# Nanobody mutations at the RCK C-terminal domain of YidE

The target was the RCK C-terminal domain of the putative transport protein YidE from Escherichia coli O8: DTSLSTKGTDLRVERVVVTNENVLGKRIRDLHFKERYDVVISRLNRAGVELVASGDISLQFGDILNLVGRPSAIDAVANVLGN

The starting binder was a nanobody (VHH): DVQLVESGGGLVQPGGSLRLSCAASGFTISTYTVGWFRQAPGKEREFIGGIRWNVVNPYYAVSVKGRFTISRDNSKNTLYLQMNSLRPEDTAVYYCAANNKNVLYDPDAYDYWGQGTLVTVSS

Backbone model:
Amino acid sequence: DTSLSTKGTDLRVERVVVTNENVLGKRIRDLHFKERYDVVISRLNRAGVELVASGDISLQFGDILNLVGRPSAIDAVANVLGN
Amino acid sequence: DVQLVESGGGLVQPGGSLRLSCAASGFTISTYTVGWFRQAPGKEREFIGGIRWNVVNPYYAVSVKGRFTISRDNSKNTLYLQMNSLRPEDTAVYYCAANNKNVLYDPDAYDYWGQGTLVTVSS
Repeated sequence: DTSLSTKGTDLRVERVVVTNENVLGKRIRDLHFKERYDVVISRLNRAGVELVASGDISLQFGDILNLVGRPSAIDAVANVLGN
Repeated sequence: DVQLVESGGGLVQPGGSLRLSCAASGFTISTYTVGWFRQAPGKEREFIGGIRWNVVNPYYAVSVKGRFTISRDNSKNTLYLQMNSLRPEDTAVYYCAANNKNVLYDPDAYDYWGQGTLVTVSS
């Protein structure tokens, strides 16, 4: 909805599927998405089950991640996850 | 050779609808990130929506969300833009574009562009 943004920050929320073999088996904390891109994973869906996106979870093929961040940062993370 | 060809543009009254098609050849559309952009006279090209190749649902810019729908028909290798509730400010040349870098928002990252199809919304 209604957006009452008080700043020019343009945050997007996207759901992106993990398909890049190079990130499979890596823990969310080890990807450093927050530190590198200022992108937060707010939720993870695995095989239809919503999971808390804790740093201890290792990514699997087909995981759906809810990403929150600026457009350019989400593009960068989406490339990492789906390249 | 890679080619994107838009069609379906035209003149429509406010509140009307149009469906644009973007036929791809030379690559399989489902393995690329694809997007729709538009450019009104004197303005920069505006991202209006698209689909990352590894994403379930299309993403839409706020200006068109709820009015426009993006879909793919993989059997026809074609991307569609269904535009409903059209307004005069939707008047623009509409372009489809594709890239294999999984970049959605930045037009400079798209490698392939169609020639564009003009949509005019006017009474």

The site on the target comprised strand residues R12 to V17 and I64, helix residues P71, I74, D75, A78, N79 and L81, and loop residues T19, G82 and N83. The binder met this surface with its CDR2 and CDR3 loops. Numbering is sequential along each chain and follows no antibody scheme.

All structures and binding effects described here were predicted by computation, and none was measured. Each variant carried one mutation, chosen by a script, and was compared with the reference, meaning the best design up to that point.

## Contacts with the target helix and acidic residues

N102->Y replaced a CDR3 asparagine that lay against target A78 and hydrogen-bonded to its backbone. Predicted affinity was flagged as sharply down. The variant could not be placed on the target with confidence, so its contacts were unknown. A tyrosine ring was probably too large to reproduce the close approach of a short amide.

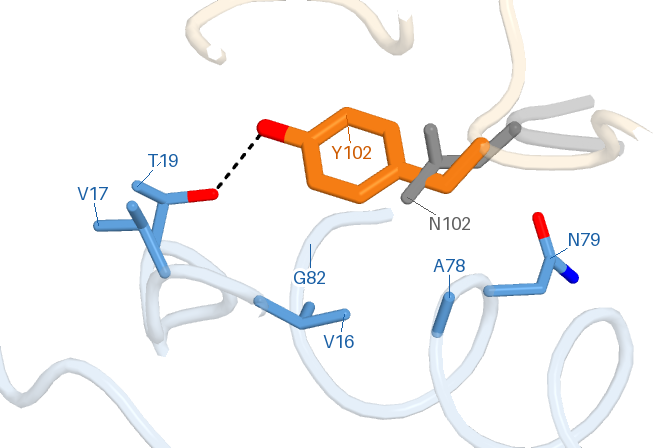
N102->Y near target A78, N79 and G82, with the old side chain in gray, the new one in orange and target residues in blue. Dashes in these pictures mark polar contacts in a single prediction; some don't hold up in repeat predictions, and the text doesn't count them.

Y105->N removed a CDR3 ring that rested on target R12, E14, P71 and D75. The tyrosine also hydrogen-bonded to E14 and, through its backbone, to D75. With asparagine introduced, modelled affinity fell steeply. No reliable binding geometry emerged, and the shorter side chain presumably could neither cover that surface nor reach E14.

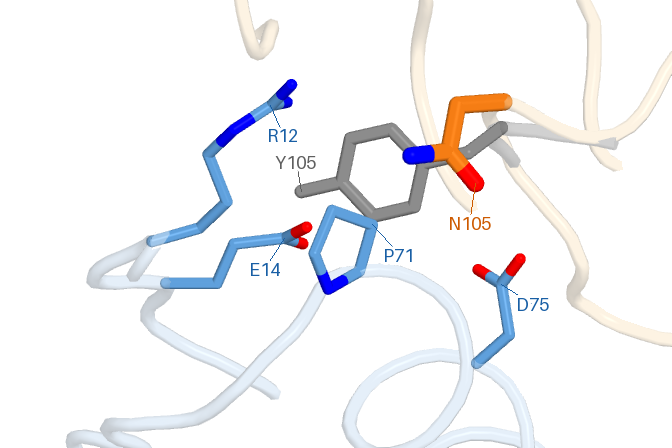
Y105->N with target R12, E14, P71 and D75.

R52->K changed a CDR2 arginine that formed salt bridges with target E14 and D75 and packed against D75 and A78. In sum, the prediction was a major setback. The binder's placement became uncertain. Lysine kept the positive charge, which suggested that bridging both carboxylates took the reach and broad guanidinium group of arginine.

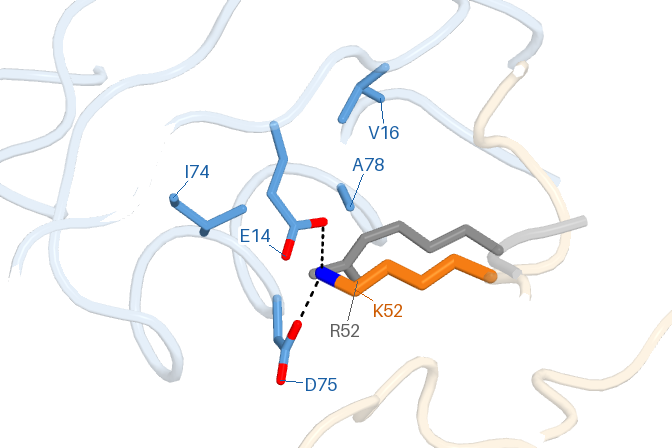
R52->K with target E14, D75 and A78.

## CDR2 beside the target strand

V55->R altered a CDR2 valine that only grazed target R15, V16 and V17. Predicted binding strength was far lower than for the reference. There was no dependable model of the complex, but a long cationic side chain may have crowded the strand or been repelled by target R15.

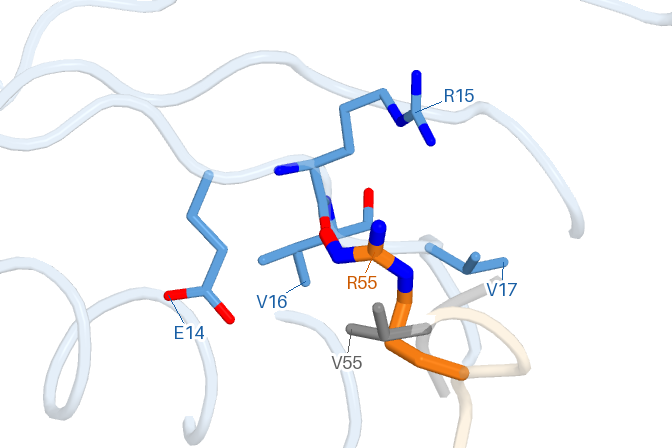
V55->R beside target E14, R15, V16 and V17.

V55->G removed the side chain of the same lightly touching valine. The mutation was predicted to benefit binding, and the variant became the reference. G55 kept only a glancing contact with target R15, while binder Y59 gained a hydrogen bond to the R15 backbone and stopped packing against target R12. Glycine may have let the loop settle along the strand more easily than a branched residue did.

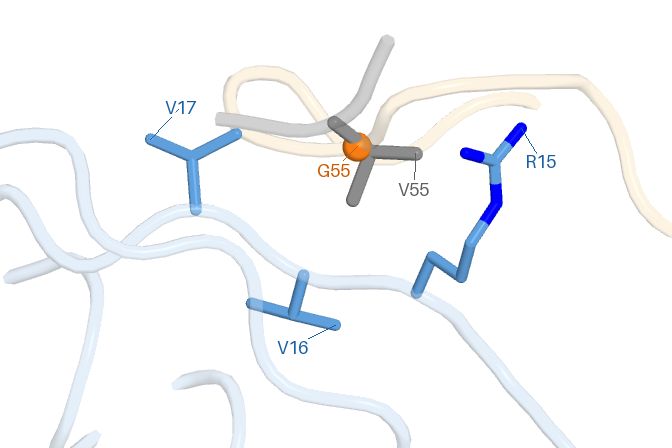
V55->G beside target R15, V16 and V17.

## In and around the helix-facing surface

D108->S removed a negative charge from a CDR3 position with no persistent target contact. Computed affinity registered as about flat, and the mutation was not carried forward. Serine did not engage the target either, which probably explained the indifference.

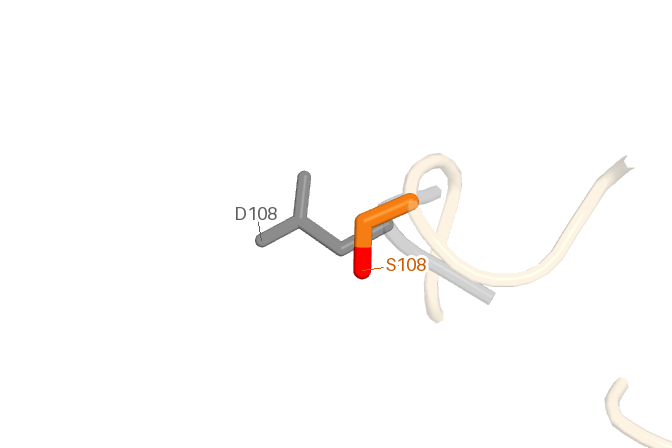
D108->S, with no target residue close enough to be drawn.

Y105->R replaced the tyrosine that, in this reference, packed against target E14, P71 and D75 and hydrogen-bonded to both acids. With arginine introduced, predicted affinity dropped a long way. The model gave no trustworthy arrangement of the two proteins. Although a cation might seem suited to two carboxylates, the position apparently depended on the shape of the ring, its hydroxyl, or both.

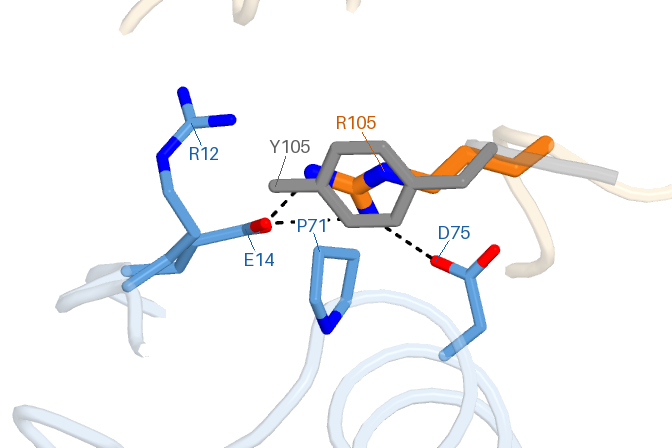
Y105->R with target R12, E14, P71 and D75.

R52->M put a long, neutral side chain in place of the arginine bridging target E14 and D75. The computed result amounted to a large setback. No convincing complex was obtained. Methionine could offer packing but no salt bridge, so it probably left both acids without a partner.

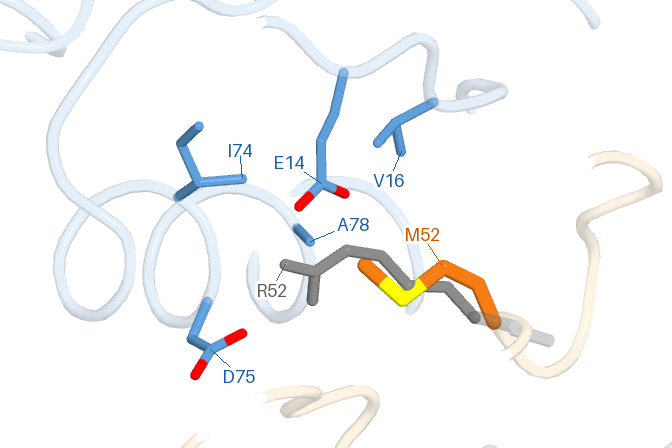
R52->M with target E14, I74, D75 and A78.

N102->D exchanged the amide that hydrogen-bonded to the backbone of target A78 for a carboxylate of nearly the same size. Modelled binding appeared much weaker than for the reference. The new contacts could not be assigned. Since bulk hardly changed, a likely cause was the loss of a hydrogen-bond donor, perhaps compounded by a negative charge near target D75.

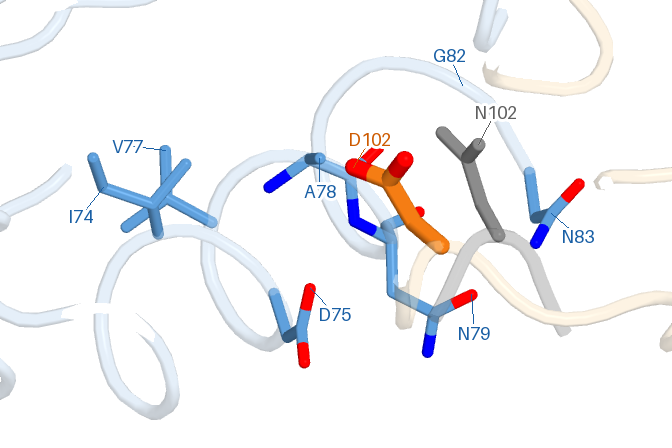
N102->D near target D75, A78 and N79.

## The CDR2 contact with target R15

N57->S shortened a CDR2 residue that hydrogen-bonded to target R15. The prediction marked it as beneficial, and it joined G55 in the reference. S57 made no lasting target contact. However, binder Y59 traded its bond to the R15 backbone for one to target R12, and both Y59 and binder Y105 packed against R12 again. The gain may therefore have come indirectly, from the repositioning of these tyrosines.

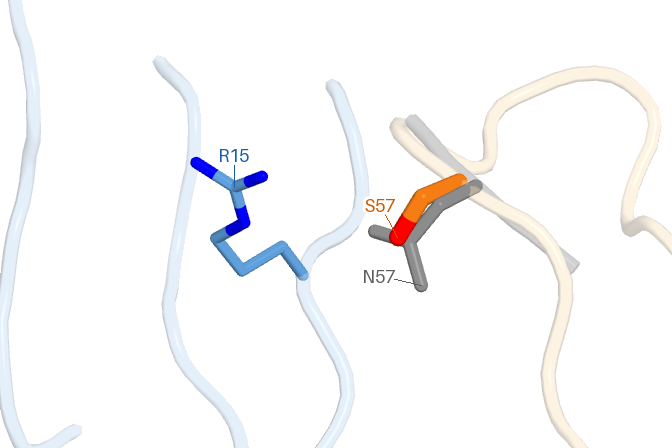
N57->S beside target R15.

## Backbone and side-chain partners of target D75

L104->P changed a CDR3 leucine whose backbone hydrogen-bonded to target D75. Expected affinity was flagged as far down. The bound orientation was left in doubt. Proline lacks a backbone NH to donate to a carboxylate, and its ring may also have distorted the loop next to binder Y105.

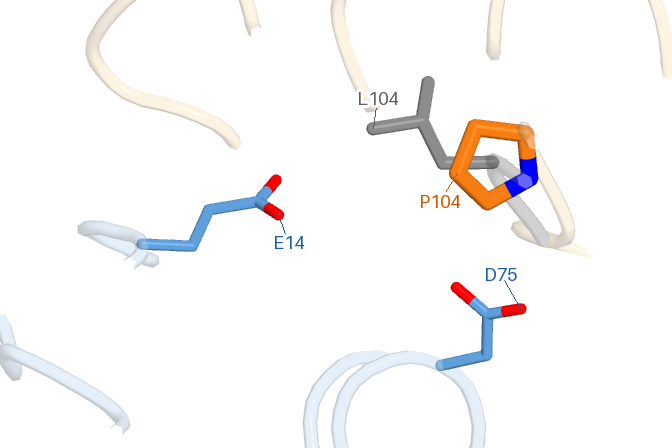
L104->P with target E14 and D75.

R52->L placed a branched hydrocarbon where arginine had paired with target E14 and D75 and touched A78. With leucine in place, computed affinity fell heavily. The variant had no well-defined position on the target. As with methionine, nonpolar packing seemed unable to replace the salt bridges.

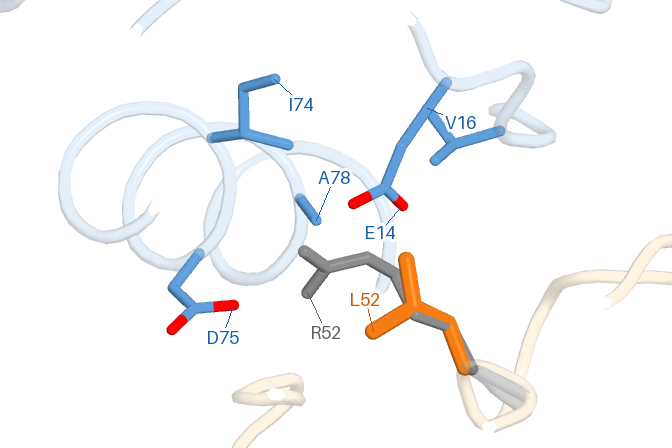
R52->L with target E14, V16, D75 and A78.

## The strand edge and neighbouring loops

N54->G removed the side chain of a CDR2 asparagine that packed against target V17 and G82. Both its backbone and its side chain had hydrogen-bonded to the V17 backbone. Overall, this was a predicted setback. G54 only brushed V17, and binder V56 lost its backbone pairing with target R15 and its packing against I64. Binder Y59 switched its hydrogen bond from target R12 to the R15 backbone, and binder D106 gained a backbone bond to target D75. These additions apparently did not offset the looser hold on the strand.

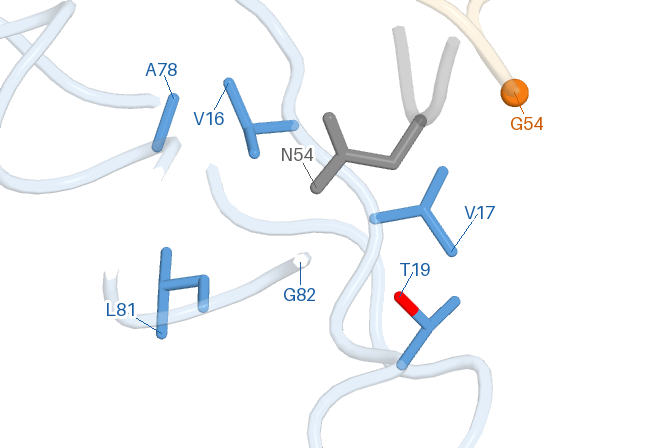
N54->G near target V17, T19, A78 and G82.

G55->V restored the starting valine where glycine had skimmed target R15 and V16. Predicted binding strength was lower than for the reference. Valine again made only faint contacts, while binder N54 lost its backbone pairing with target V17. Binder R52 and W53 also lost packing against target D75 and G82, respectively. New hydrogen bonds ran from binder N54, Y59 and K101 to target T19, R15 and N79, in that order. Valine probably did its harm by shifting its neighbours.

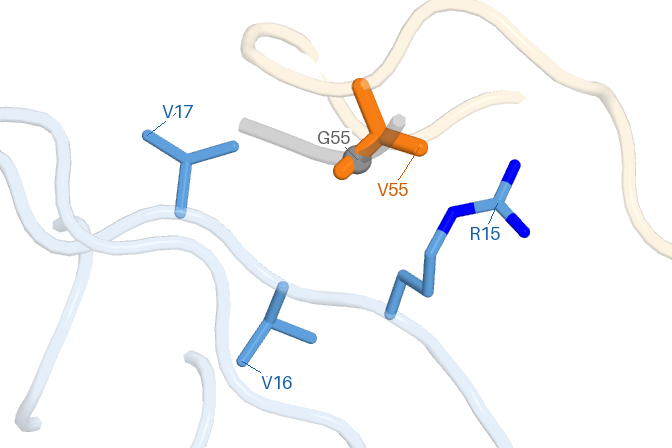
G55->V beside target R15, V16 and V17.

## Along the helix and the loop beyond it

K101->Y replaced a CDR3 lysine in marginal contact with target N79. The mutation was predicted to be strongly detrimental. Tyrosine touched N79 just as lightly, and the only contact lost was the packing of binder Y105 against target R12. The contacts did not explain so large an effect.

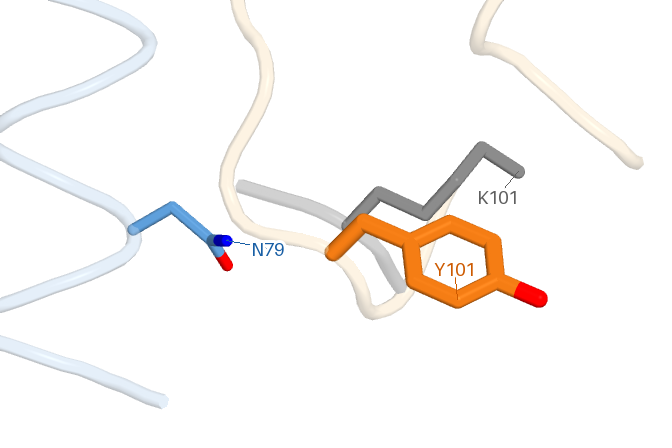
K101->Y beside target N79.

W53->G removed a CDR2 tryptophan that lay against target T19 and G82. Predicted affinity registered as up, and the mutation was carried forward with G55 and S57. G53 had no stable contact with the target. Binder D106 gained a backbone hydrogen bond to target D75, binder Y59 left target R12 to bond with the R15 backbone, and binder V56 lost its backbone pairing with R15. Removing the large ring may have let the loops reseat. Similar shifts had accompanied the unfavorable N54->G, however, so they could not by themselves account for the gain.

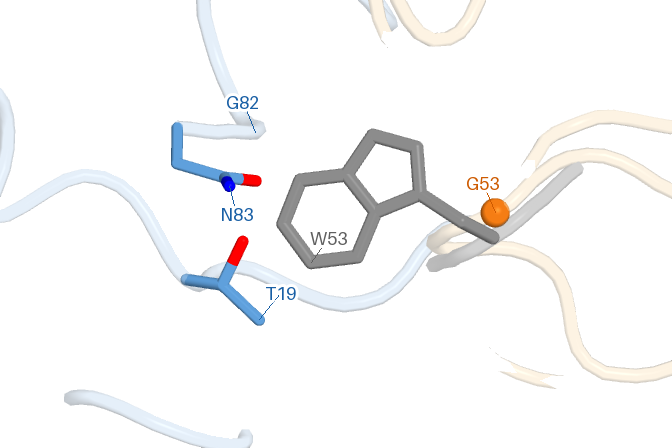
W53->G near target T19, G82 and N83.

R52->Y substituted an aromatic ring for the arginine, which still bridged target E14 and D75 and now packed against I74 as well as D75 and A78. In summary, the model predicted a severe setback. It found no credible docking arrangement. Tyrosine could donate a hydrogen bond, but its neutral, rigid ring was probably a poor match for two carboxylates.

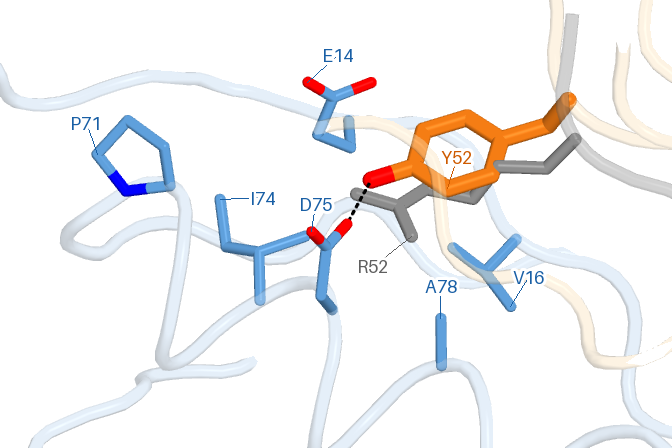
R52->Y with target E14, I74, D75 and A78.

## The interface as a whole

The best design combined W53->G + V55->G + N57->S: DVQLVESGGGLVQPGGSLRLSCAASGFTISTYTVGWFRQAPGKEREFIGGIRGNGVSPYYAVSVKGRFTISRDNSKNTLYLQMNSLRPEDTAVYYCAANNKNVLYDPDAYDYWGQGTLVTVSS

It was predicted to bind far better than the starting nanobody, although confidence in its modelled interface was only moderate.

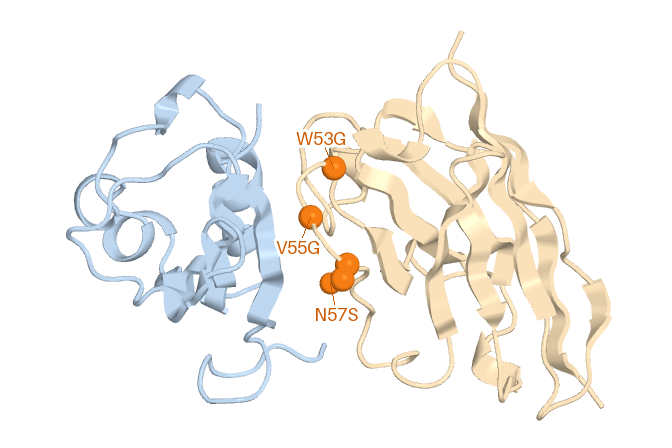
The whole final complex, with the target in pale blue, the binder in pale orange and the side chains that differ from the start as orange spheres.

The predictions favored a binder organized around target E14 and D75. Binder position 52 needed arginine to bridge the two acids, with lysine, methionine, leucine and tyrosine all faring far worse. Position 105 favored tyrosine, which covered target P71 and hydrogen-bonded to E14, over asparagine or arginine. The backbones of binder L104, Y105 and D106 also bonded to D75, arguing against proline in that stretch, though it was tried only at 104.

Along the target strand, the favored design kept binder N54 bonded to the backbone of target V17, binder V56 against target R15 and I64, and binder Y59 at target E14 and R15. The intervening CDR2 positions did better with small residues, namely glycine at 53 and 55 and serine at 57, even at the cost of their own contacts. That preference did not extend to binder position 54, where glycine weakened predicted binding. The predictions also favored retaining binder K101 and N102, and avoiding valine or arginine at 55, tyrosine at 101 or 102, and aspartate at 102.